The target is a DUF2203 domain-containing protein from a Pseudobdellovibrionaceae bacterium.

Target sequence: MFEIVGHSKIKIFSLKLVEDLLPLVYRVTEEYSKNVKYLMACVDAMPNKSSSRCLELQDEINDHIQKWQNKIERLGGKPKGLWLADFDNGDGYFCWKFPETQIKFHHGYQDGFTGRRLLDNSVENNLIDKNSTKSDTNDHENSPSSN

Starting minibinder: MRFIYFQNVERNPDGTYSLTVDGLFSPDPPDQSGAGLVSFTVNSAGARPRLRGLPRRLRRFIRRLIRRFRRRVRRR

Backbone model:
């Protein structure tokens, strides 16, 4: 059996949509975080932190972080720090931090990560009902023309 | 097998279009031990990407996805 789950141009996420994408978001973040962790260990082990090689390693770290941010943005998320992503749900953000394997938290648009709270069943049900996007992959009618 | 993906179509400054696909291929879901990332960008006027090393069913799906993308942008 070959199952295919495809998405595009999501502006407002239901809980189901972000959970459908979460294995992809998780794996992308896992691979970039492993690379950054390895390079940071290399920098930490160098006796001369001012060497040109050490500076090159630090540039590689920053490049991996920027690429991770760009990937999260392409997946419809907002990177908010290593290794955090927010997903706009219409009332605020679903809040995810690697290595969480489920979407368990949300916060208001102004609250940030430190203000995140656990979802409950009634909030999840309301967000699913209000934010479900079953339209085509190019749903411009639910978004400004600036997409 | 399972392929979860996200696609983006953007117009380039030269008037061509780019399709970017970011995906996760899982040969034995829900077991993810053999899963791998599949990411590429293709231009509407450019060569097809190389898909070497991917399973036959996934390559066939990706070729169909690219063909559909190119047909859609040619209607202009």
């Amino acid at each position: 059996m070959f199952e295919i789950v495809g998405h595009s141009k999501i502006k407002i996420f239901s809980l189901k949509l972000v959970e459908d994408l979460l294995p992809l978001v998780y794996r992308v973040t896992e691979e970039y975080s492993k690379n950054v962790k390895y390079l940071m260990a290399c920098v930490d082990a160098m006796p001369n932190k001012s060497s040109s090689r050490c500076l090159e390693l630090q540039d590689e770290i920053n490049d991996h972080i920027q690429k991770w941010q760009n990937k999260i943005e392409r997946l419809g998320g907002k990177p908010k720090g290593l290794w955090l992503a927010d997903f706009d749900n219409g009332d605020g953000y679903f809040c995810w931090k690697f290595p969480e394997t489920q979407i368990k938290f949300h916060h208001g648009y102004q609250d940030g990560f430190t203000g995140r709270r656990l979802l409950d069943n009634s909030v999840e049900n309301n967000l699913i009902d209000k934010n479900s996007t079953k339209s085509d992959t190019n749903d411009h009618e639910n978004s400004p023309s600036s997409n | 097998m399972r392929f979860i993906y996200f696609q983006n179509v953007e117009r380039n400054p030269d008037g061509t279009y780019s399709l970017t696909v970011d995906g996760l291929f899982s040969p034995d879901p829900p077991d993810q031990s053999g899963a791998g990332l599949v990411s590429f960008t293709v231009n509407s006027a450019g060569a097809r990407p190389r898909l070497r090393g991917l399973p036959r069913r996934l390559r066939r799906f990706i070729r169909r996805l690219i063909r559909r993308f190119r047909r859609r942008v040619r209607r202009r």

Every structure and outcome here is a computed prediction, and no affinity has been measured.

## Round 1

Q: Is p.Arg2Trp in the binder predicted to be neutral for binding?

A: No, it is highly detrimental. Arg2, in the binder's first strand, rests against target Glu3. With tryptophan, no reliable complex emerges, perhaps because a bulky, uncharged ring suits this acidic neighbour poorly.

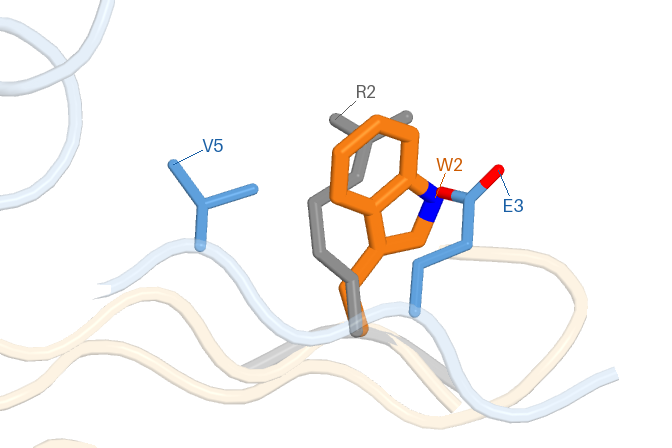
p.Arg2Trp overlaid on the parent's pose near target Glu3 and Val5, with the old side chain gray, the new one orange and target residues blue. These views use one predicted model apiece and draw its polar contacts as dashes; the discussion ignores those that don't recur across predictions.

## Round 2

Q: With p.Met1Leu, would the modelled complex be more or less stable?

A: Less stable. Both residues, at the start of the first strand, form backbone hydrogen bonds with target Met1 and Glu3 and lean on target Phe2. These unchanged contacts leave the loss unexplained.

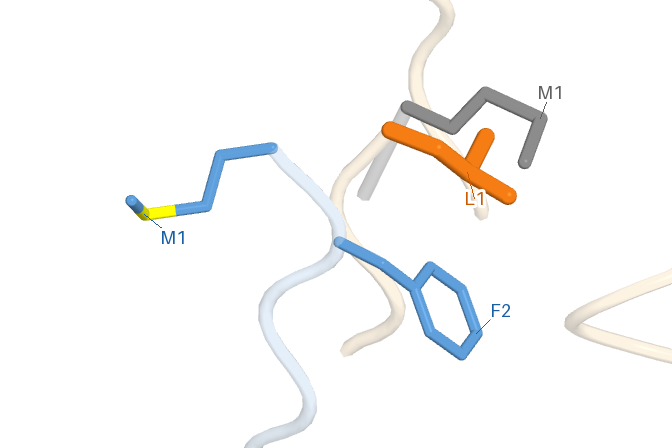
p.Met1Leu beside target Met1 and Phe2.

## Round 3

Q: Suppose someone swaps in p.Met1Trp. Is that a predicted upgrade?

A: No, a steep downgrade. Methionine's strand pairing and contact with target Phe2 give way to an uncertain placement of the binder. The fused rings may be hard to accommodate here.

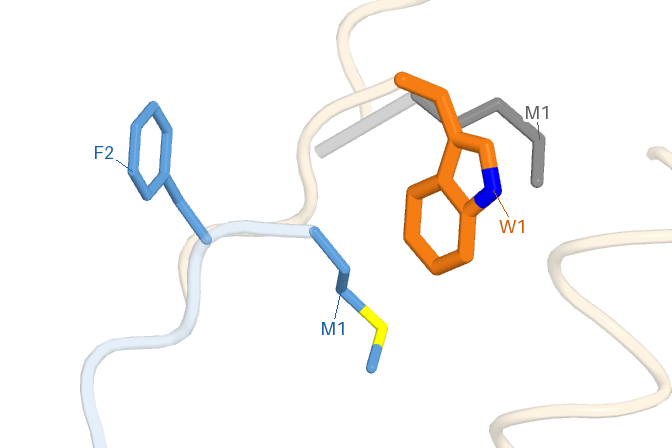
p.Met1Trp with target Met1 and Phe2.

## Round 4

Q: Is p.Ala35Gly neutral for predicted binding?

A: No, it is detrimental. Ala35, in a binder loop, hydrogen-bonds through its backbone to target Arg27, which glycine only grazes. Glycine's flexibility probably loosens the loop. Binder Phe3 also loses touch with target Phe2.

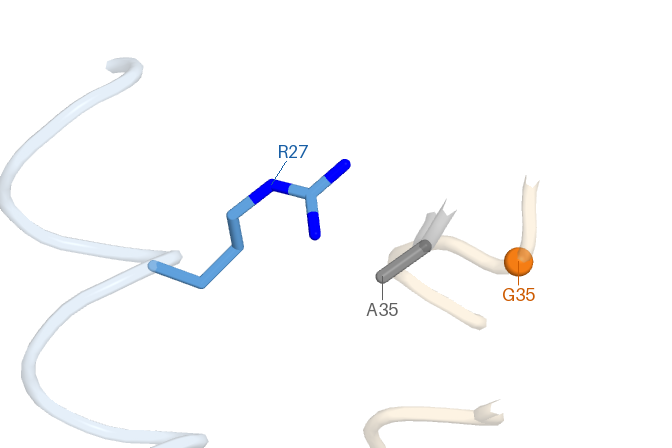
p.Ala35Gly near target Arg27.

## Round 5

Q: Would p.Asn8His make the computed complex more or less stable?

A: More stable, and it enters the parent sequence. Asn8, in the first strand, hydrogen-bonds to the backbone of target Arg74. Histidine instead lies against that arginine, plausibly offering a broader surface. Elsewhere, binder Phe25 reaches target Phe2, while binder Phe6 leaves target Ser8 and Arg74.

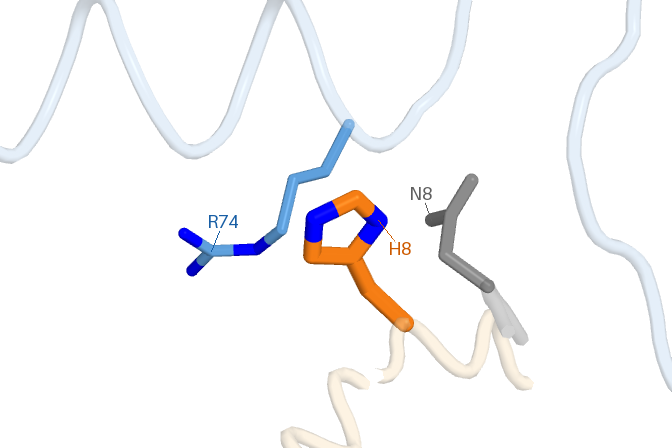
p.Asn8His beside target Arg74.

## Round 6

Q: Would swapping in p.Phe6Val upgrade predicted binding?

A: Yes, and the parent sequence takes it up. Binder Phe6, in the first strand, touches target His7, Ile10, Leu21, Leu24 and Leu75. Valine retains His7, Leu21 and Leu75, while binder Ile4 gains target Val5, Asp20 and Leu21. A smaller hydrophobic side chain may let the strand settle more snugly.

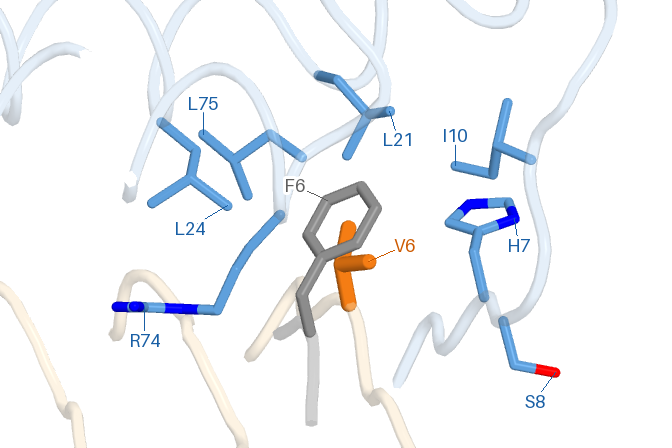
p.Phe6Val among target His7, Ile10, Leu21, Leu24 and Leu75.

## Round 7

Q: Is p.Met1Tyr expected to be neutral for binding?

A: Yes, roughly neutral, so Met1 stays. Tyrosine preserves the backbone bonds to target Met1 and Glu3 and the contact with target Phe2. Binder Phe3 shifts from target Phe2 to Ile4. Size alone evidently does not govern position 1.

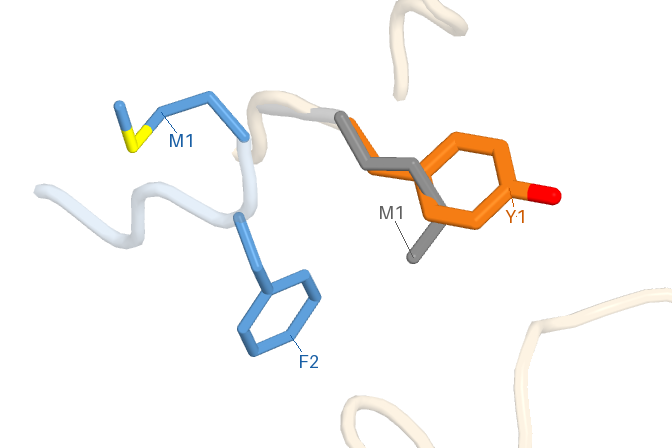
p.Met1Tyr next to target Met1 and Phe2.

## Round 8

Q: If p.Met1Ile goes in, is the predicted complex more or less stable?

A: Much less stable. The binder adopts a different pose, and isoleucine keeps no lasting contact where methionine paired with the target's strand. Since leucine also fares poorly, branching near the backbone may be awkward here.

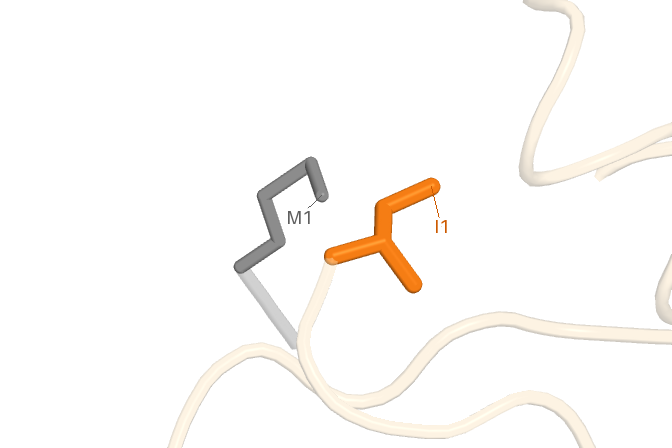
p.Met1Ile with the old binder overlaid on the new pose, and no target residue close enough to draw.

## Round 9

Q: Suppose p.Leu37Asp is introduced. Do the predictions call it an upgrade?

A: No, a major downgrade. Leu37, in the binder's third strand, sits against Arg27 and Val28 on a target helix. Aspartate yields no dependable pose. Burying a charge against valine probably costs more than the nearby arginine can repay.

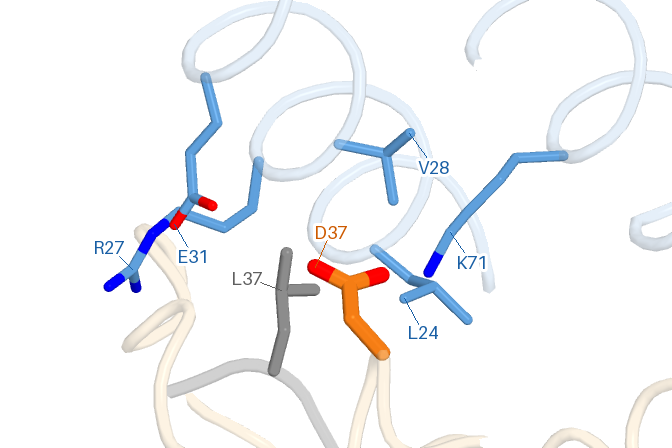
p.Leu37Asp overlaid on the parent's pose near target Leu24, Arg27, Val28 and Glu31.

## Round 10

Q: Is p.Val6Thr a neutral change for modelled binding?

A: No, it is detrimental. Threonine keeps target Leu21 and Leu75 but loses His7, and binder Ile4 trades target Val5 and Asp20 for Pro23. The shape resembles valine's, so the likely problem is a hydroxyl among leucines.

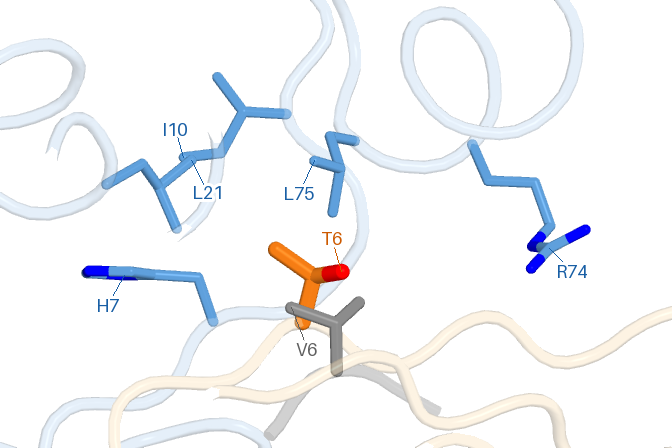
p.Val6Thr near target His7, Leu21 and Leu75.

## Round 11

Q: Would p.Val6His leave the predicted complex more or less stable?

A: Less stable. Histidine keeps target His7 and Leu75, adds Ser8 and hydrogen-bonds to the backbone of target Lys9. However, both it and binder Ile4 lose target Leu21. The new polar bond apparently cannot replace hydrophobic packing.

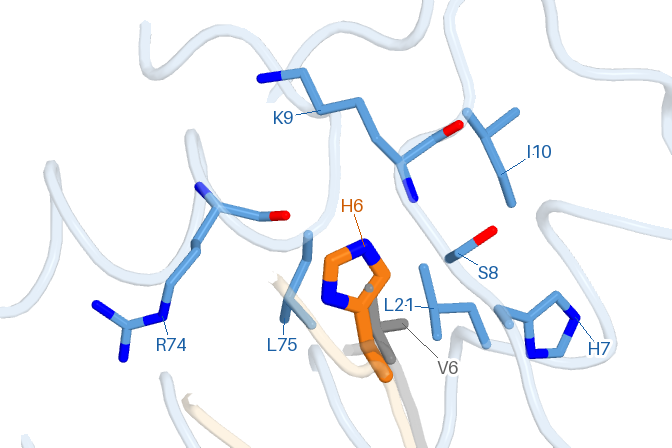
p.Val6His among target His7, Ser8, Lys9, Leu21 and Leu75.

## Round 12

Q: Suppose someone tries p.Arg2Ser. Is that an upgrade in predicted binding?

A: No, more of a wash, and Arg2 stays. By now the arginine forms a salt bridge with target Glu3, whereas serine merely brushes target Phe2 and Glu3. The bridge seems dispensable in this parent sequence.

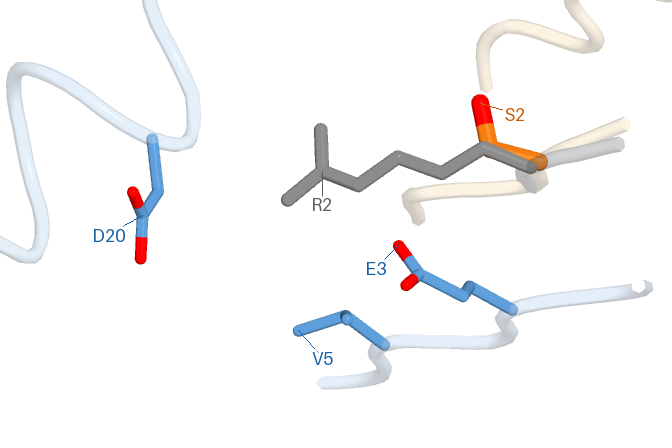
p.Arg2Ser near target Glu3, Val5 and Asp20.

## Round 13

Q: Is p.Tyr5Trp computed to be neutral for binding?

A: No, it is detrimental. Both first-strand residues lie along target Ile4, Val5 and Gly6, with backbone bonds to target Val5 and His7. The larger ring gains no new partner, and the contacts do not explain the decline.

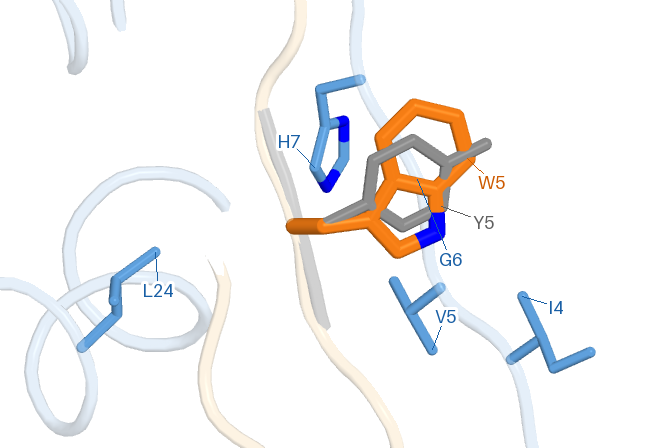
p.Tyr5Trp along target Ile4, Val5, Gly6 and His7.

## Round 14

Q: With p.Asp22Glu, is the complex expected to be more or less stable?

A: More stable, and it joins the parent sequence. Asp22, in the binder's second strand, forms salt bridges with Lys71 and Arg74 on a target helix. Glutamate keeps these and also packs against both residues, probably thanks to its extra methylene. Binder Phe3 gains target Ile4, and the backbone of binder Gln32 hydrogen-bonds to target Arg27.

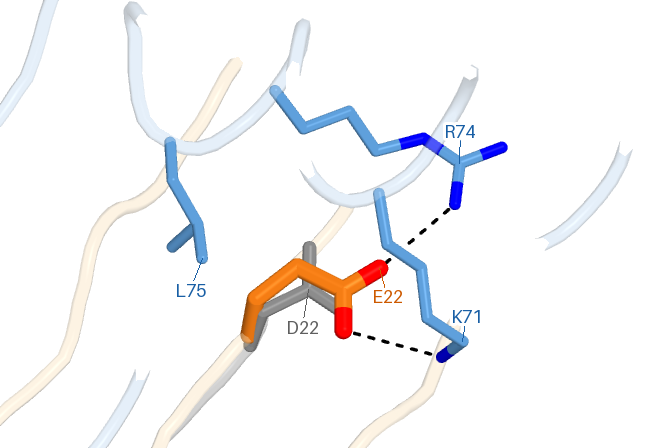
p.Asp22Glu facing target Lys71 and Arg74.

## Round 15

Q: Suppose p.Arg2Ser goes into the parent sequence that now carries Glu22. Is it a predicted upgrade?

A: No, a downgrade. Serine touches target Glu3 but cannot form arginine's salt bridge, and binder Phe25 loses target Phe2. The cost of removing arginine seems to depend on the rest of the binder.

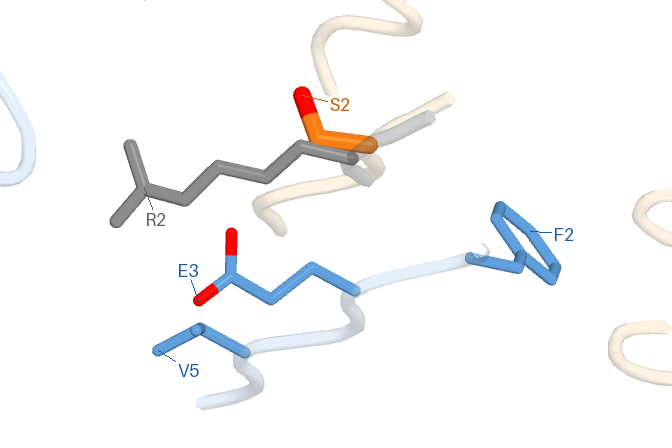
p.Arg2Ser beside target Phe2 and Glu3.

## Round 16

Q: Is p.Phe3Ile neutral as far as predicted binding goes?

A: No, it is severely detrimental. Isoleucine keeps the backbone bonds to target Glu3 and Val5 and the contact with target Phe2, but loses target Ile4. Further along, binder Ile4 leaves target Val5 and Asp20, and binder Val6 moves from target His7 to Lys9. The aromatic ring may help seat the whole first strand.

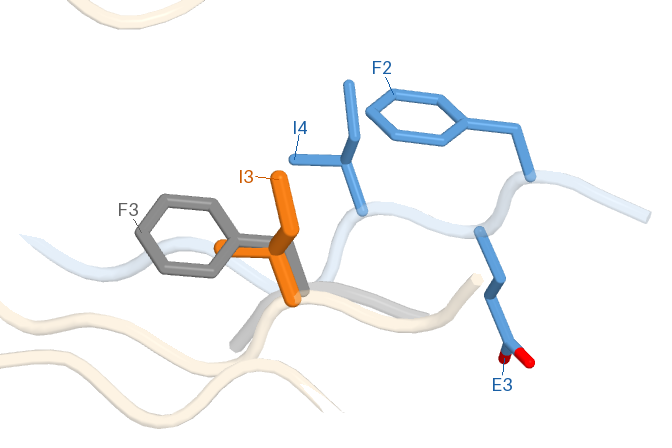
p.Phe3Ile against target Phe2, Glu3 and Ile4.

## Round 17

Q: Would p.Leu37Val make the modelled complex more or less stable?

A: About equally stable, so Leu37 remains. Valine retains target Arg27 and Val28 and adds target Leu24, while binder Arg2 gains a salt bridge to target Asp20. Given aspartate's result, hydrophobic character seems to matter more here than exact length.

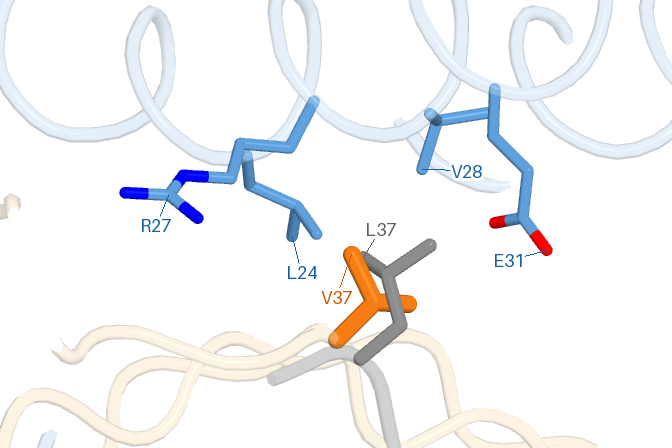
p.Leu37Val near target Leu24, Arg27 and Val28.

## Round 18

Q: Suppose someone swaps in p.Arg2Thr. Would predicted binding get an upgrade?

A: No, a large downgrade. Threonine loses the salt bridge and scarcely reaches target Glu3. Binder Ile4 leaves target Val5 and Asp20, and binder Val6 leaves target His7, while binder Gln7 and His8 engage target Lys9. Serine lacks the charge too and costs less, so this rearrangement probably contributes.

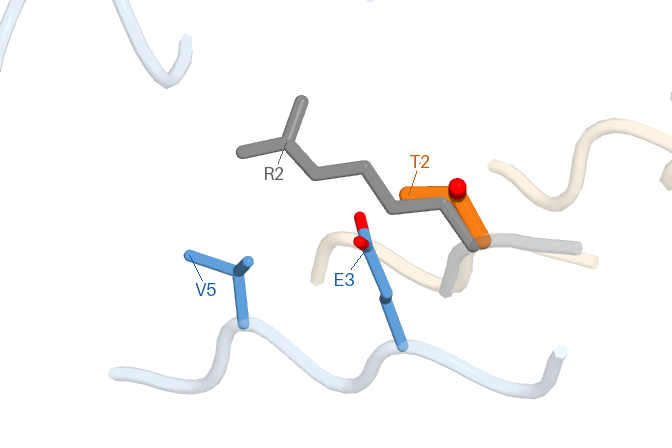
p.Arg2Thr near target Glu3 and Val5.

## The resulting design

The best design carries p.Phe6Val/p.Asn8His/p.Asp22Glu. It is predicted to bind far better than the starting minibinder, with a confidently modelled interface.

Final sequence: MRFIYVQHVERNPDGTYSLTVEGLFSPDPPDQSGAGLVSFTVNSAGARPRLRGLPRRLRRFIRRLIRRFRRRVRRR

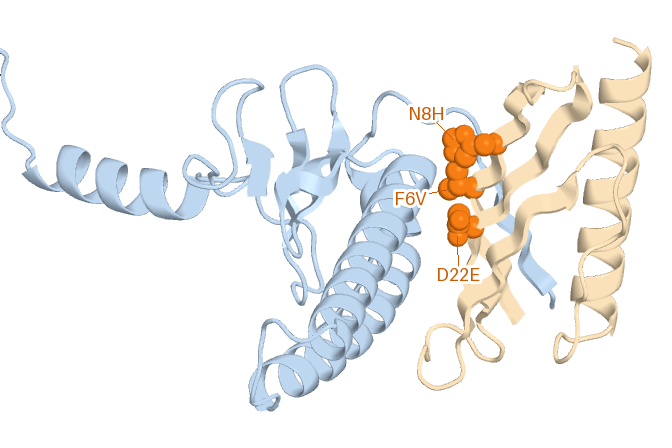
The final complex, with the target pale blue, the binder pale orange and the side chains changed from the start as orange spheres.

## What this target wants

The predictions favor a binder strand that pairs with the target's N-terminal strand, through backbone bonds from binder positions 1, 3, 5 and 7. They prefer methionine or tyrosine at 1, arginine at 2 facing target Glu3, phenylalanine at 3 against target Phe2 and Ile4, and tyrosine at 5.

Against the target's helices, they favor a small hydrophobic valine at binder position 6 for target Leu21 and Leu75, and leucine or valine at 37 for target Arg27 and Val28. Histidine at 8 suits target Arg74, and glutamate at 22 suits target Lys71 and Arg74. Alanine at 35 keeps the loop's backbone bond to target Arg27.

They disfavor tryptophan at binder positions 1, 2 and 5, leucine or isoleucine at 1, threonine at 2 and isoleucine at 3. Serine at 2 is neutral at best. Phenylalanine or polar side chains at 6, glycine at 35 and aspartate at 37 are also predicted to weaken binding.